Side-chain swaps in a minibinder against a Sorangium cellulosum plasmid stabilization protein

The target was the plasmid stabilization protein from Sorangium cellulosum.

Target sequence: MGRRVRFRREFARDLRDQVRWLQENRGIEWVERLRTGLDEAIELVARFPGLGPAEAKHDGDQTVVRKILLRKLPFVVWYLVDAADPGSDIWLLRLFHARQERPPAEAGLPARRRRKR

Starting binder sequence: MTLEEKFKIVFEKVRKKKPKDFKFYFDFVQFDILLDKVANGENPSKEEIDKLLKLGKKLYKEFVKEEEEQ

Folding the sequences together gives this model.
Amino acid sequence: MGRRVRFRREFARDLRDQVRWLQENRGIEWVERLRTGLDEAIELVARFPGLGPAEAKHDGDQTVVRKILLRKLPFVVWYLVDAADPGSDIWLLRLFHARQERPPAEAGLPARRRRKR
Amino acid sequence: MTLEEKFKIVFEKVRKKKPKDFKFYFDFVQFDILLDKVANGENPSKEEIDKLLKLGKKLYKEFVKEEEEQ
């Protein structure tokens, strides 16, 4: 169907924080909405990895941090995609509330690859 | 095996592993938050208790299934 989607520790932490906040302040219905919105976003980026606007990249590199806004929800996901390798995984990097102040997107980029042995 | 023993297995094993599957991890996060609320005596609603129990059973079944397939 599309590329495999994985997630980094930072995304896992962000998710836990957002779910806890919603559970405590909005209720289970909002947690379910977040679940559905993330399922839909993951399917979209797996199928259309270039959909979101670019937030950061290394010069000369096809690995890009991109952004997608969840449909009808105030949440933004950053994801990492290598457009040159259709078999590579997509990595979910961060989950932010839309009004939250964000760190530099360059922090999501991997260390540069080196030619090998 | 009792339900409590199953929940303990899920909690301990999933905490130690890096998450592989977003849907499984989301369910575990919700389970963990609800379990904390119950354990801390924060007056959970009936809906929250029902969800906790459903998630616990679901996570245990998925964990057992994954062990058998690996």

All structures and outcomes here were computed rather than measured, so real binding may differ.

The first variant swapped V29->N in helix 2 of the binder and ranked far lower than the starting design. Valine had rested against target R16 and V19, while the asparagine variant could not be placed with confidence. A polar amide probably suits this spot poorly, since it is costly to bury against hydrocarbon without a hydrogen-bond partner. V29 was kept.

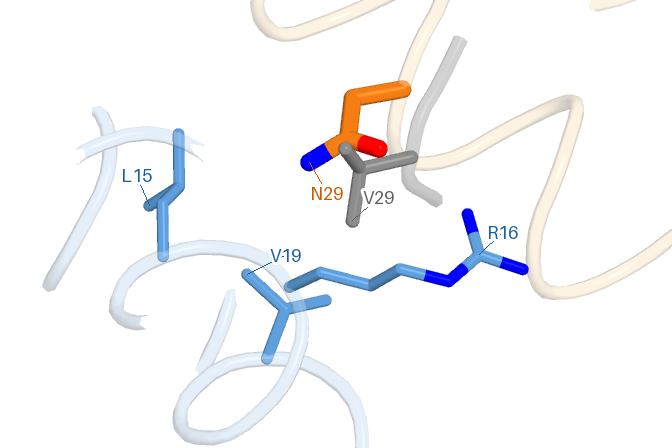
Binder V29->N, with the old side chain in gray, the new one in orange, and target L15, R16 and V19 in blue. In every panel, a dashed line is a polar contact in that particular model; the text follows the consensus of the predictions, so the two can differ.

E47->D, in binder helix 3, left the ranking about where it was. Glutamate had lain against target I28, which the shorter aspartate only grazed. Elsewhere, binder K18 no longer sat near the similarly charged target R9. Neither difference appeared to matter much, and the starting design remained the best design so far.

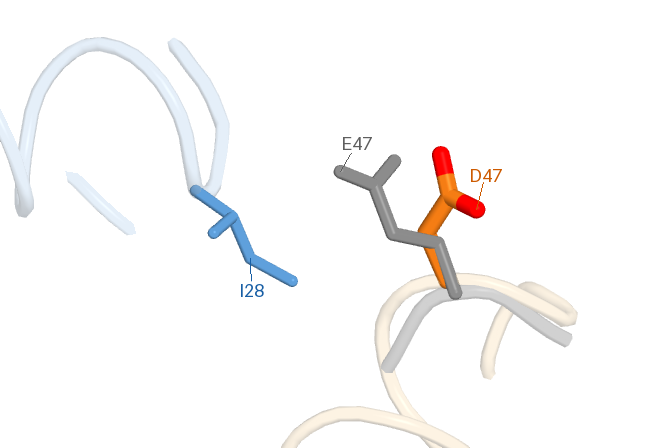
Binder E47->D beside target I28.

With F22->Y in helix 2, the binder was more likely to bind, by the model. Phenylalanine had contacted target F11, L38 and I42. Tyrosine kept L38 and I42, exchanged F11 for F7 and L92, and formed a hydrogen bond to target D39. Binder Q30 also gained a hydrogen bond to target E32, and binder K18 was no longer close to target R9. The site seemed to suit a ring that covers hydrophobic surface while offering a hydroxyl to the neighboring carboxylate. This became the best design so far.

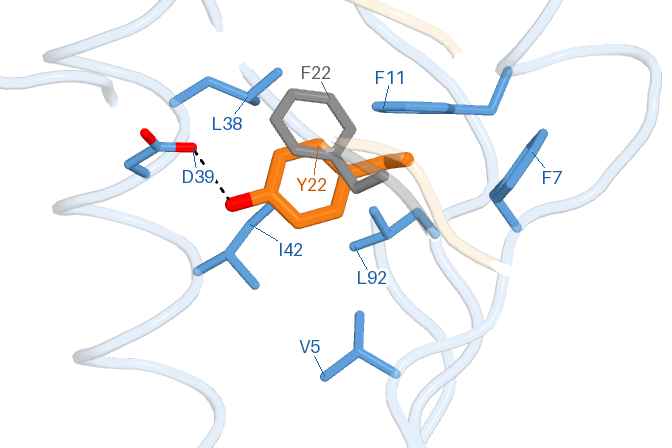
Binder F22->Y among target V5, F7, F11, L38, D39, I42 and L92.

Swapping K58->Y in helix 3 of that design made little difference to predicted affinity. Lysine had placed a positive charge near target R35, and tyrosine made no lasting contact with the target. Removing the apparent repulsion brought no benefit, perhaps because it was weak to begin with. The swap was not carried forward.

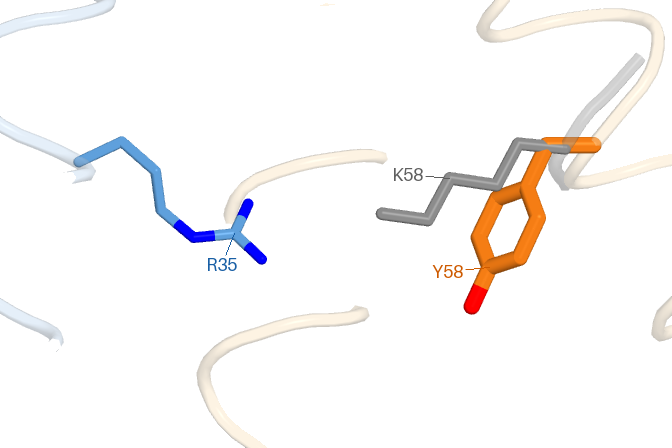
Binder K58->Y near target R35.

The variant with K23->D in binder helix 2 ranked lower than the best design so far. Lysine had lain alongside target R35. Aspartate formed a salt bridge with that arginine, and its backbone hydrogen-bonded to it, but the new negative charge sat close to target D39. Binder Y22 also lost contact with target L92. Repulsion from D39 and the disturbance around Y22 may have outweighed the salt bridge, and K23 stayed.

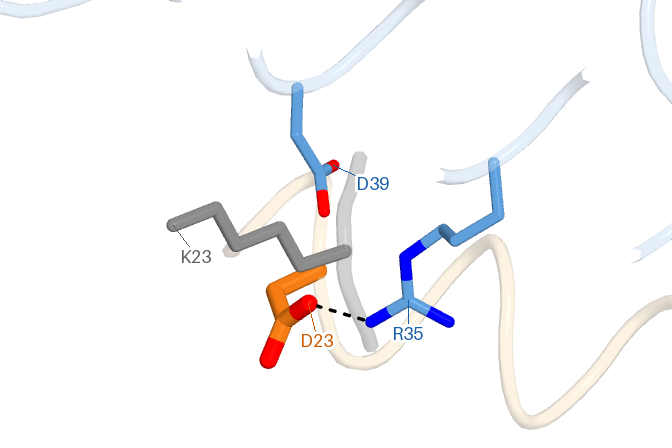
Binder K23->D with target R35 and D39.

Predicted affinity was lower after F26->I in binder helix 2. The phenyl ring had filled a site lined by target L15, V19, V31, L34, R35 and L38, of which isoleucine reached only L15 and R35. Binder I33 lost target V19, and binder Q30 traded its hydrogen bond to target E32 for bonds to Q23 and R35. These polar contacts apparently could not replace the broad hydrophobic coverage of the ring, which was retained.

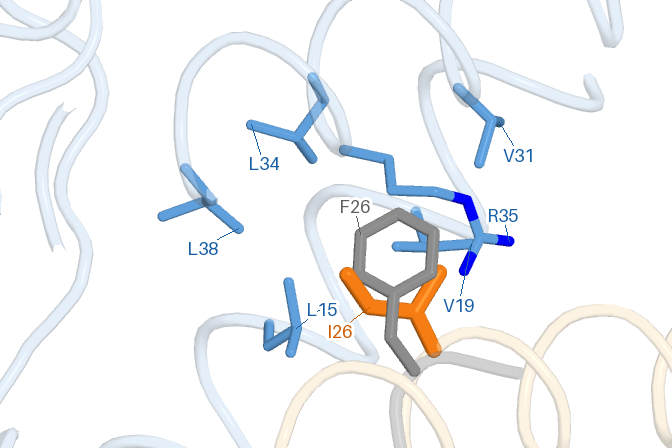
Binder F26->I among target L15, V19, V31, L34, R35 and L38.

F24->L, also in binder helix 2, ranked higher than the best design so far. Neither side chain had a persistent contact with the target. The contact gained was a hydrogen bond from neighboring binder Y25 to target R16, one also seen in the starting design. Leucine may have altered how the helix settled within the binder, but the contacts did not establish a cause. The variant carrying both Y22 and L24 became the best design so far.

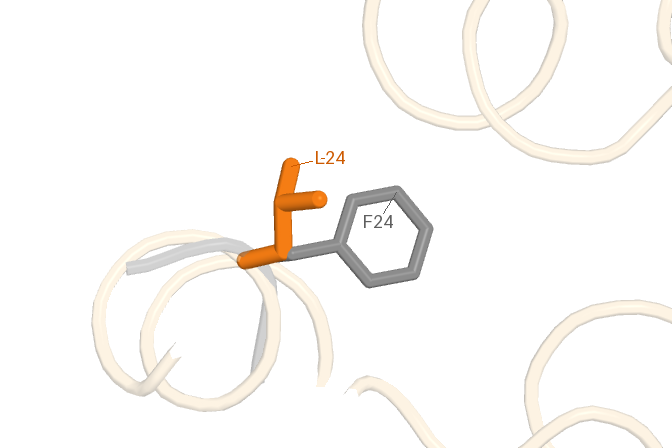
Binder F24->L, with no target residue near enough to be drawn.

On that background, D32->E in binder helix 2 was about as likely to bind, by the model. Aspartate had only brushed target R20, whereas the longer glutamate formed a salt bridge with target R16. Charge pairs exposed to water often contribute little, which could explain the flat result. D32 was kept.

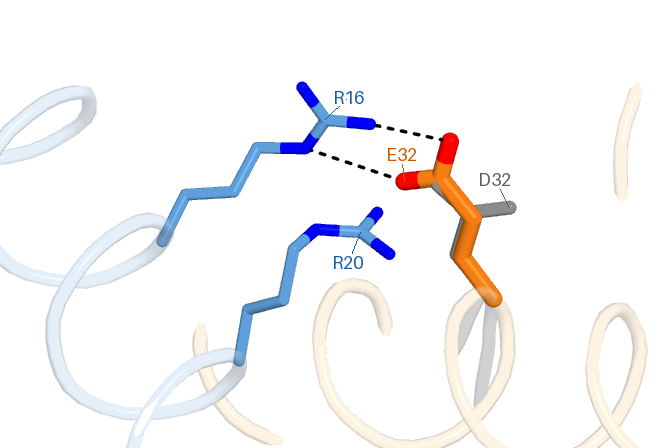
Binder D32->E with target R16 and R20.

The Q30->L variant, changed in binder helix 2, ranked level with the best design so far. Glutamine had touched target V31 and hydrogen-bonded to target E32. Leucine preserved only the V31 contact, while the backbone of binder K23 gained a hydrogen bond to target R35. The bond to E32 therefore looked dispensable, though leucine offered no advantage and was not adopted.

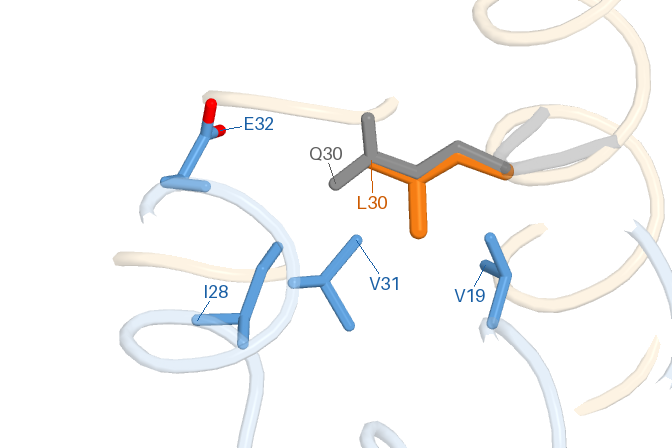
Binder Q30->L near target V19, I28, V31 and E32.

Predicted affinity held steady with D36->E in binder helix 2. The extra methylene turned a marginal contact with target R20 into a salt bridge. As at binder position 32, lengthening an acid so that it paired with an arginine seemed to add little, and the aspartate stayed.

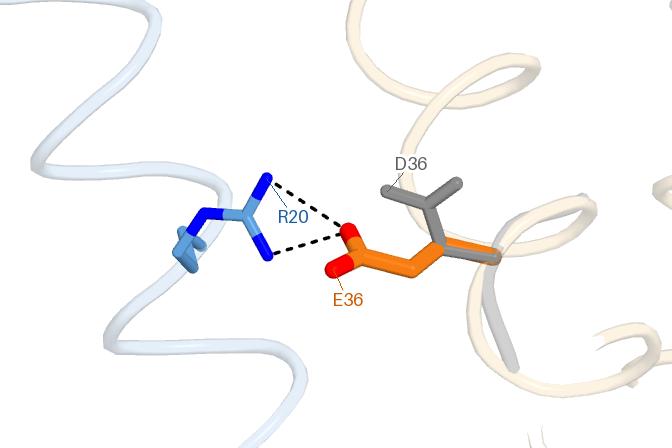
Binder D36->E beside target R20.

E69->M, in the loop at the binder's C-terminal end, ranked about the same as the best design so far. Neither glutamate nor methionine engaged the target consistently, so the loss of charge probably had little bearing on the interface. The swap was set aside.

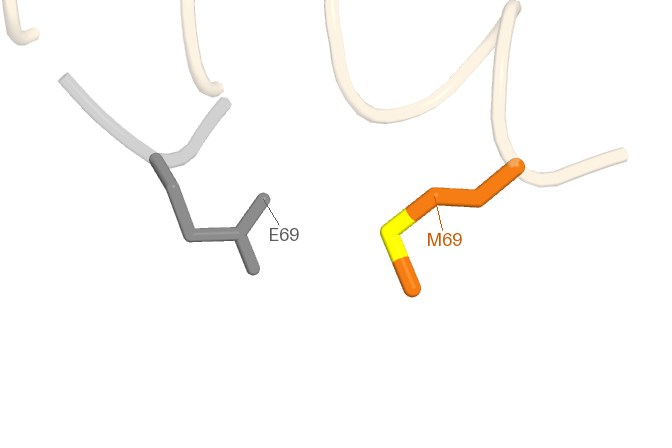
Binder E69->M, with the old binder laid onto the new pose.

The swap P19->G, in the loop before helix 2, made the binder far less likely to bind, by the model. Proline had made only a glancing contact with target F7, and glycine held none. Binder Y22 also lost target L92, and binder K23 no longer lay against target R35. The direct contact seemed too small to explain the drop. Proline restricts the backbone while glycine frees it, so P19 may have helped position the start of helix 2. It was retained.

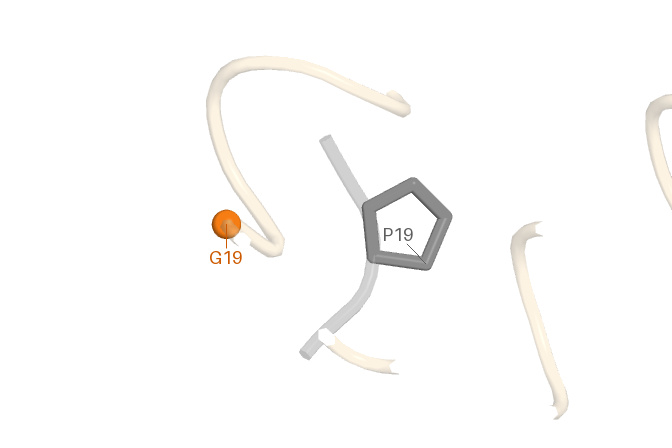
Binder P19->G, with the old binder superimposed on the new pose.

L34->A in binder helix 2 gave a much lower predicted affinity. Leucine had only skimmed target Q23, and alanine had no stable target partner. Other contacts shifted: binder Y25 lost its hydrogen bond to the backbone of target A12, binder K23 came away from target R35, binder Q30 switched from target E32 to R35, and binder K18 picked up target F7. Leucine's bulk may have supported the binder's fold or the seating of its helix, since its own target contact explained little. L34 stayed.

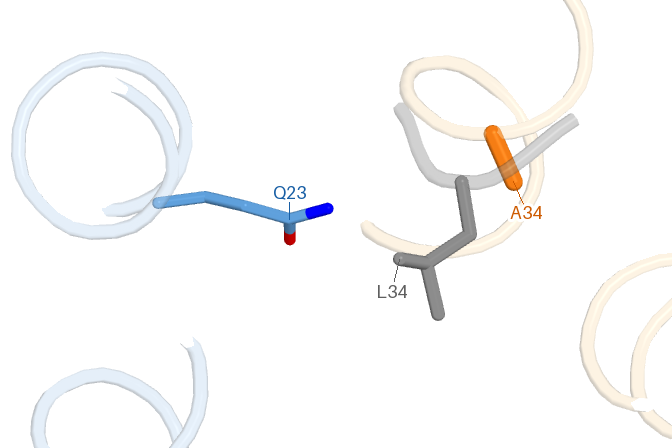
Binder L34->A beside target Q23.

Reversing a charge with E47->K in binder helix 3 left the ranking essentially unchanged. In the best design so far, glutamate made just a faint contact with target I28, and lysine instead formed a salt bridge with target E29. Together with the earlier aspartate variant, this suggested a position tolerant of either charge. E47 was kept.

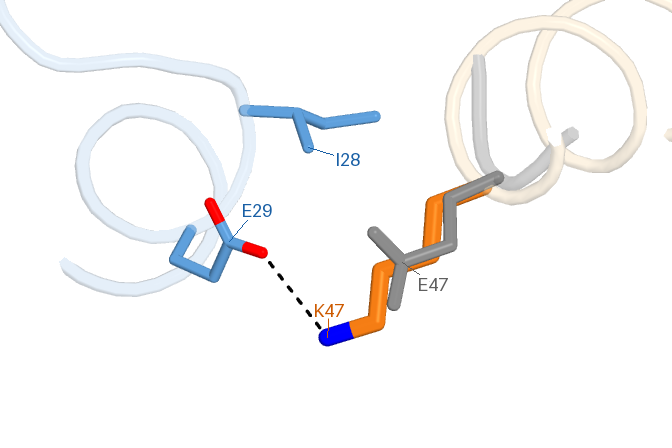
Binder E47->K with target I28 and E29.

The variant carrying Y25->E in binder helix 2 was, by the model, about as likely to bind as the best design so far. Tyrosine had covered target F7, A12 and L15 and hydrogen-bonded to R16 and the backbone of A12. Glutamate still touched F7 and A12 but lost the rest. Meanwhile binder Y22 gained contact with target L38, binder Q30 bonded to target R35, and binder D32 paired with target R16. These gains may have offset the loss of the ring. The swap was not carried forward.

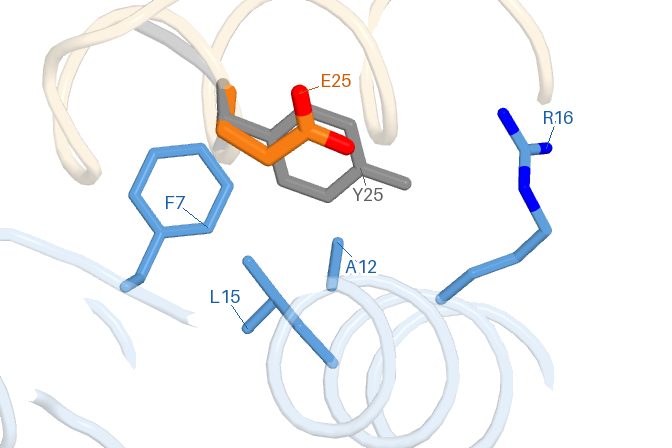
Binder Y25->E with target F7, A12, L15 and R16.

F26->V in binder helix 2 ranked far lower than the best design so far. Valine held on to target L15 and R35 but lost the ring's contacts with V19, V31, L34 and L38. Hydrogen bonds from binder Y25 to target R16 and from binder E48 to target Q23 disappeared, and binder K51 came near the positive charge of target R35. Like isoleucine, this small, beta-branched residue probably left much of the hydrophobic site empty. F26 was kept.

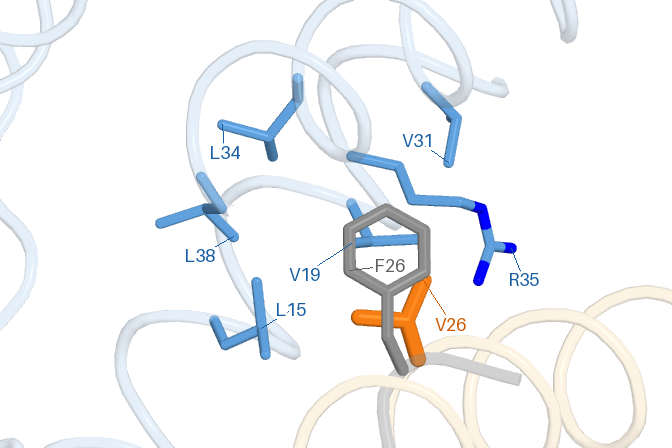
Binder F26->V among target L15, V19, V31, L34, R35 and L38.

There was no appreciable change in predicted affinity with Y25->H in binder helix 2. Histidine preserved tyrosine's contacts with target F7, A12 and L15 and its hydrogen bond to the A12 backbone, but not the bond to target R16. Binder Y22 again gained target L38, and binder Q30 bonded to target R35. With glutamate also tolerated, the position did not appear to require tyrosine, although Y25 stayed in place.

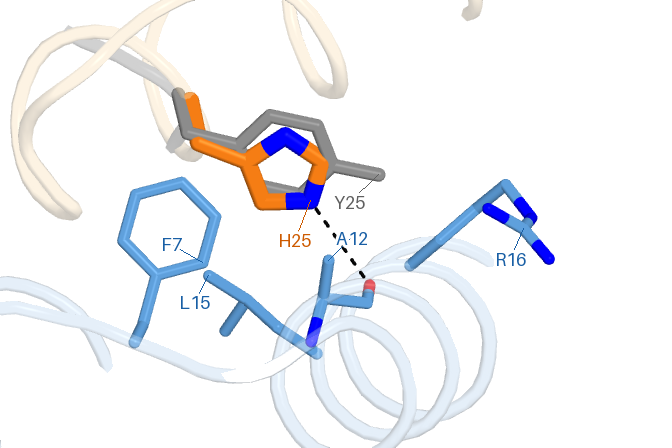
Binder Y25->H with target F7, A12, L15 and R16.

The helix 2 swap F26->I, now made in the binder carrying L24, ranked far lower than the best design so far. Isoleucine again reached only target L15 and R35. Binder Q30 and the backbone of binder K23 gained hydrogen bonds to target R35, while those from Q30 to target E32 and from binder E48 to target Q23 were lost. The drop on both backgrounds suggested that hydrophobicity without the ring's reach was insufficient here. The swap was discarded.

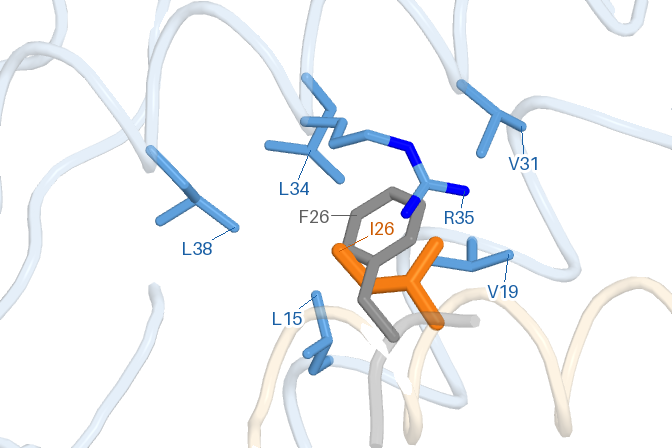
Binder F26->I with target L15, V19, V31, L34, R35 and L38 around it.

The best design overall carried F22->Y and F24->L. It ranked far higher than the starting design, and its interface was predicted with confidence.

Final binder sequence: MTLEEKFKIVFEKVRKKKPKDYKLYFDFVQFDILLDKVANGENPSKEEIDKLLKLGKKLYKEFVKEEEEQ

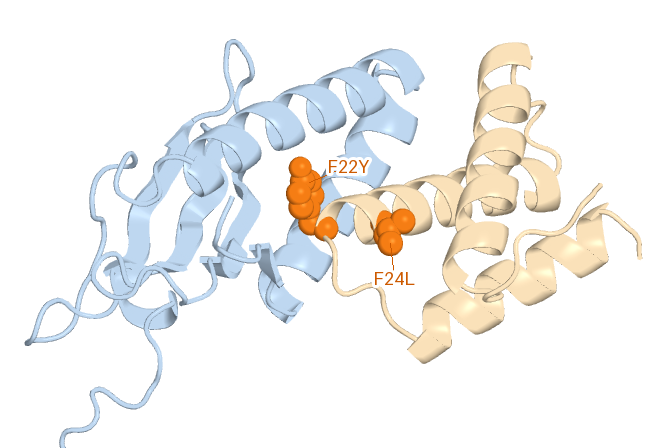
The whole final complex, with the target in pale blue, the binder in pale orange, and the changed side chains Y22 and L24 as orange spheres.

The predictions favored a binder that laid helix 2 along the target's hydrophobic surface, with phenylalanine at binder position 26 reaching target L15, V19, V31, L34 and L38. They preferred tyrosine at binder position 22, where it met hydrophobic residues and hydrogen-bonded to target D39, and nonpolar valine at position 29, against target R16 and V19. Binder P19, L24 and L34 were favored over the alternatives tried despite little or no target contact, possibly because they supported the binder's shape. Binder D27 and K51 formed salt bridges with target R35 and E32 respectively, and binder I33 and E48 met target Q23, but none of these was swapped, so their importance remained untested.

By the model, the changes to avoid in the binder were smaller branched residues at 26, a polar amide at 29, aspartate at 23 beside target D39, glycine at 19 and alanine at 34. Binder positions 25, 30, 32, 36, 47, 58 and 69 tolerated the swaps tried, and new salt bridges at the edge of the interface did not raise predicted affinity.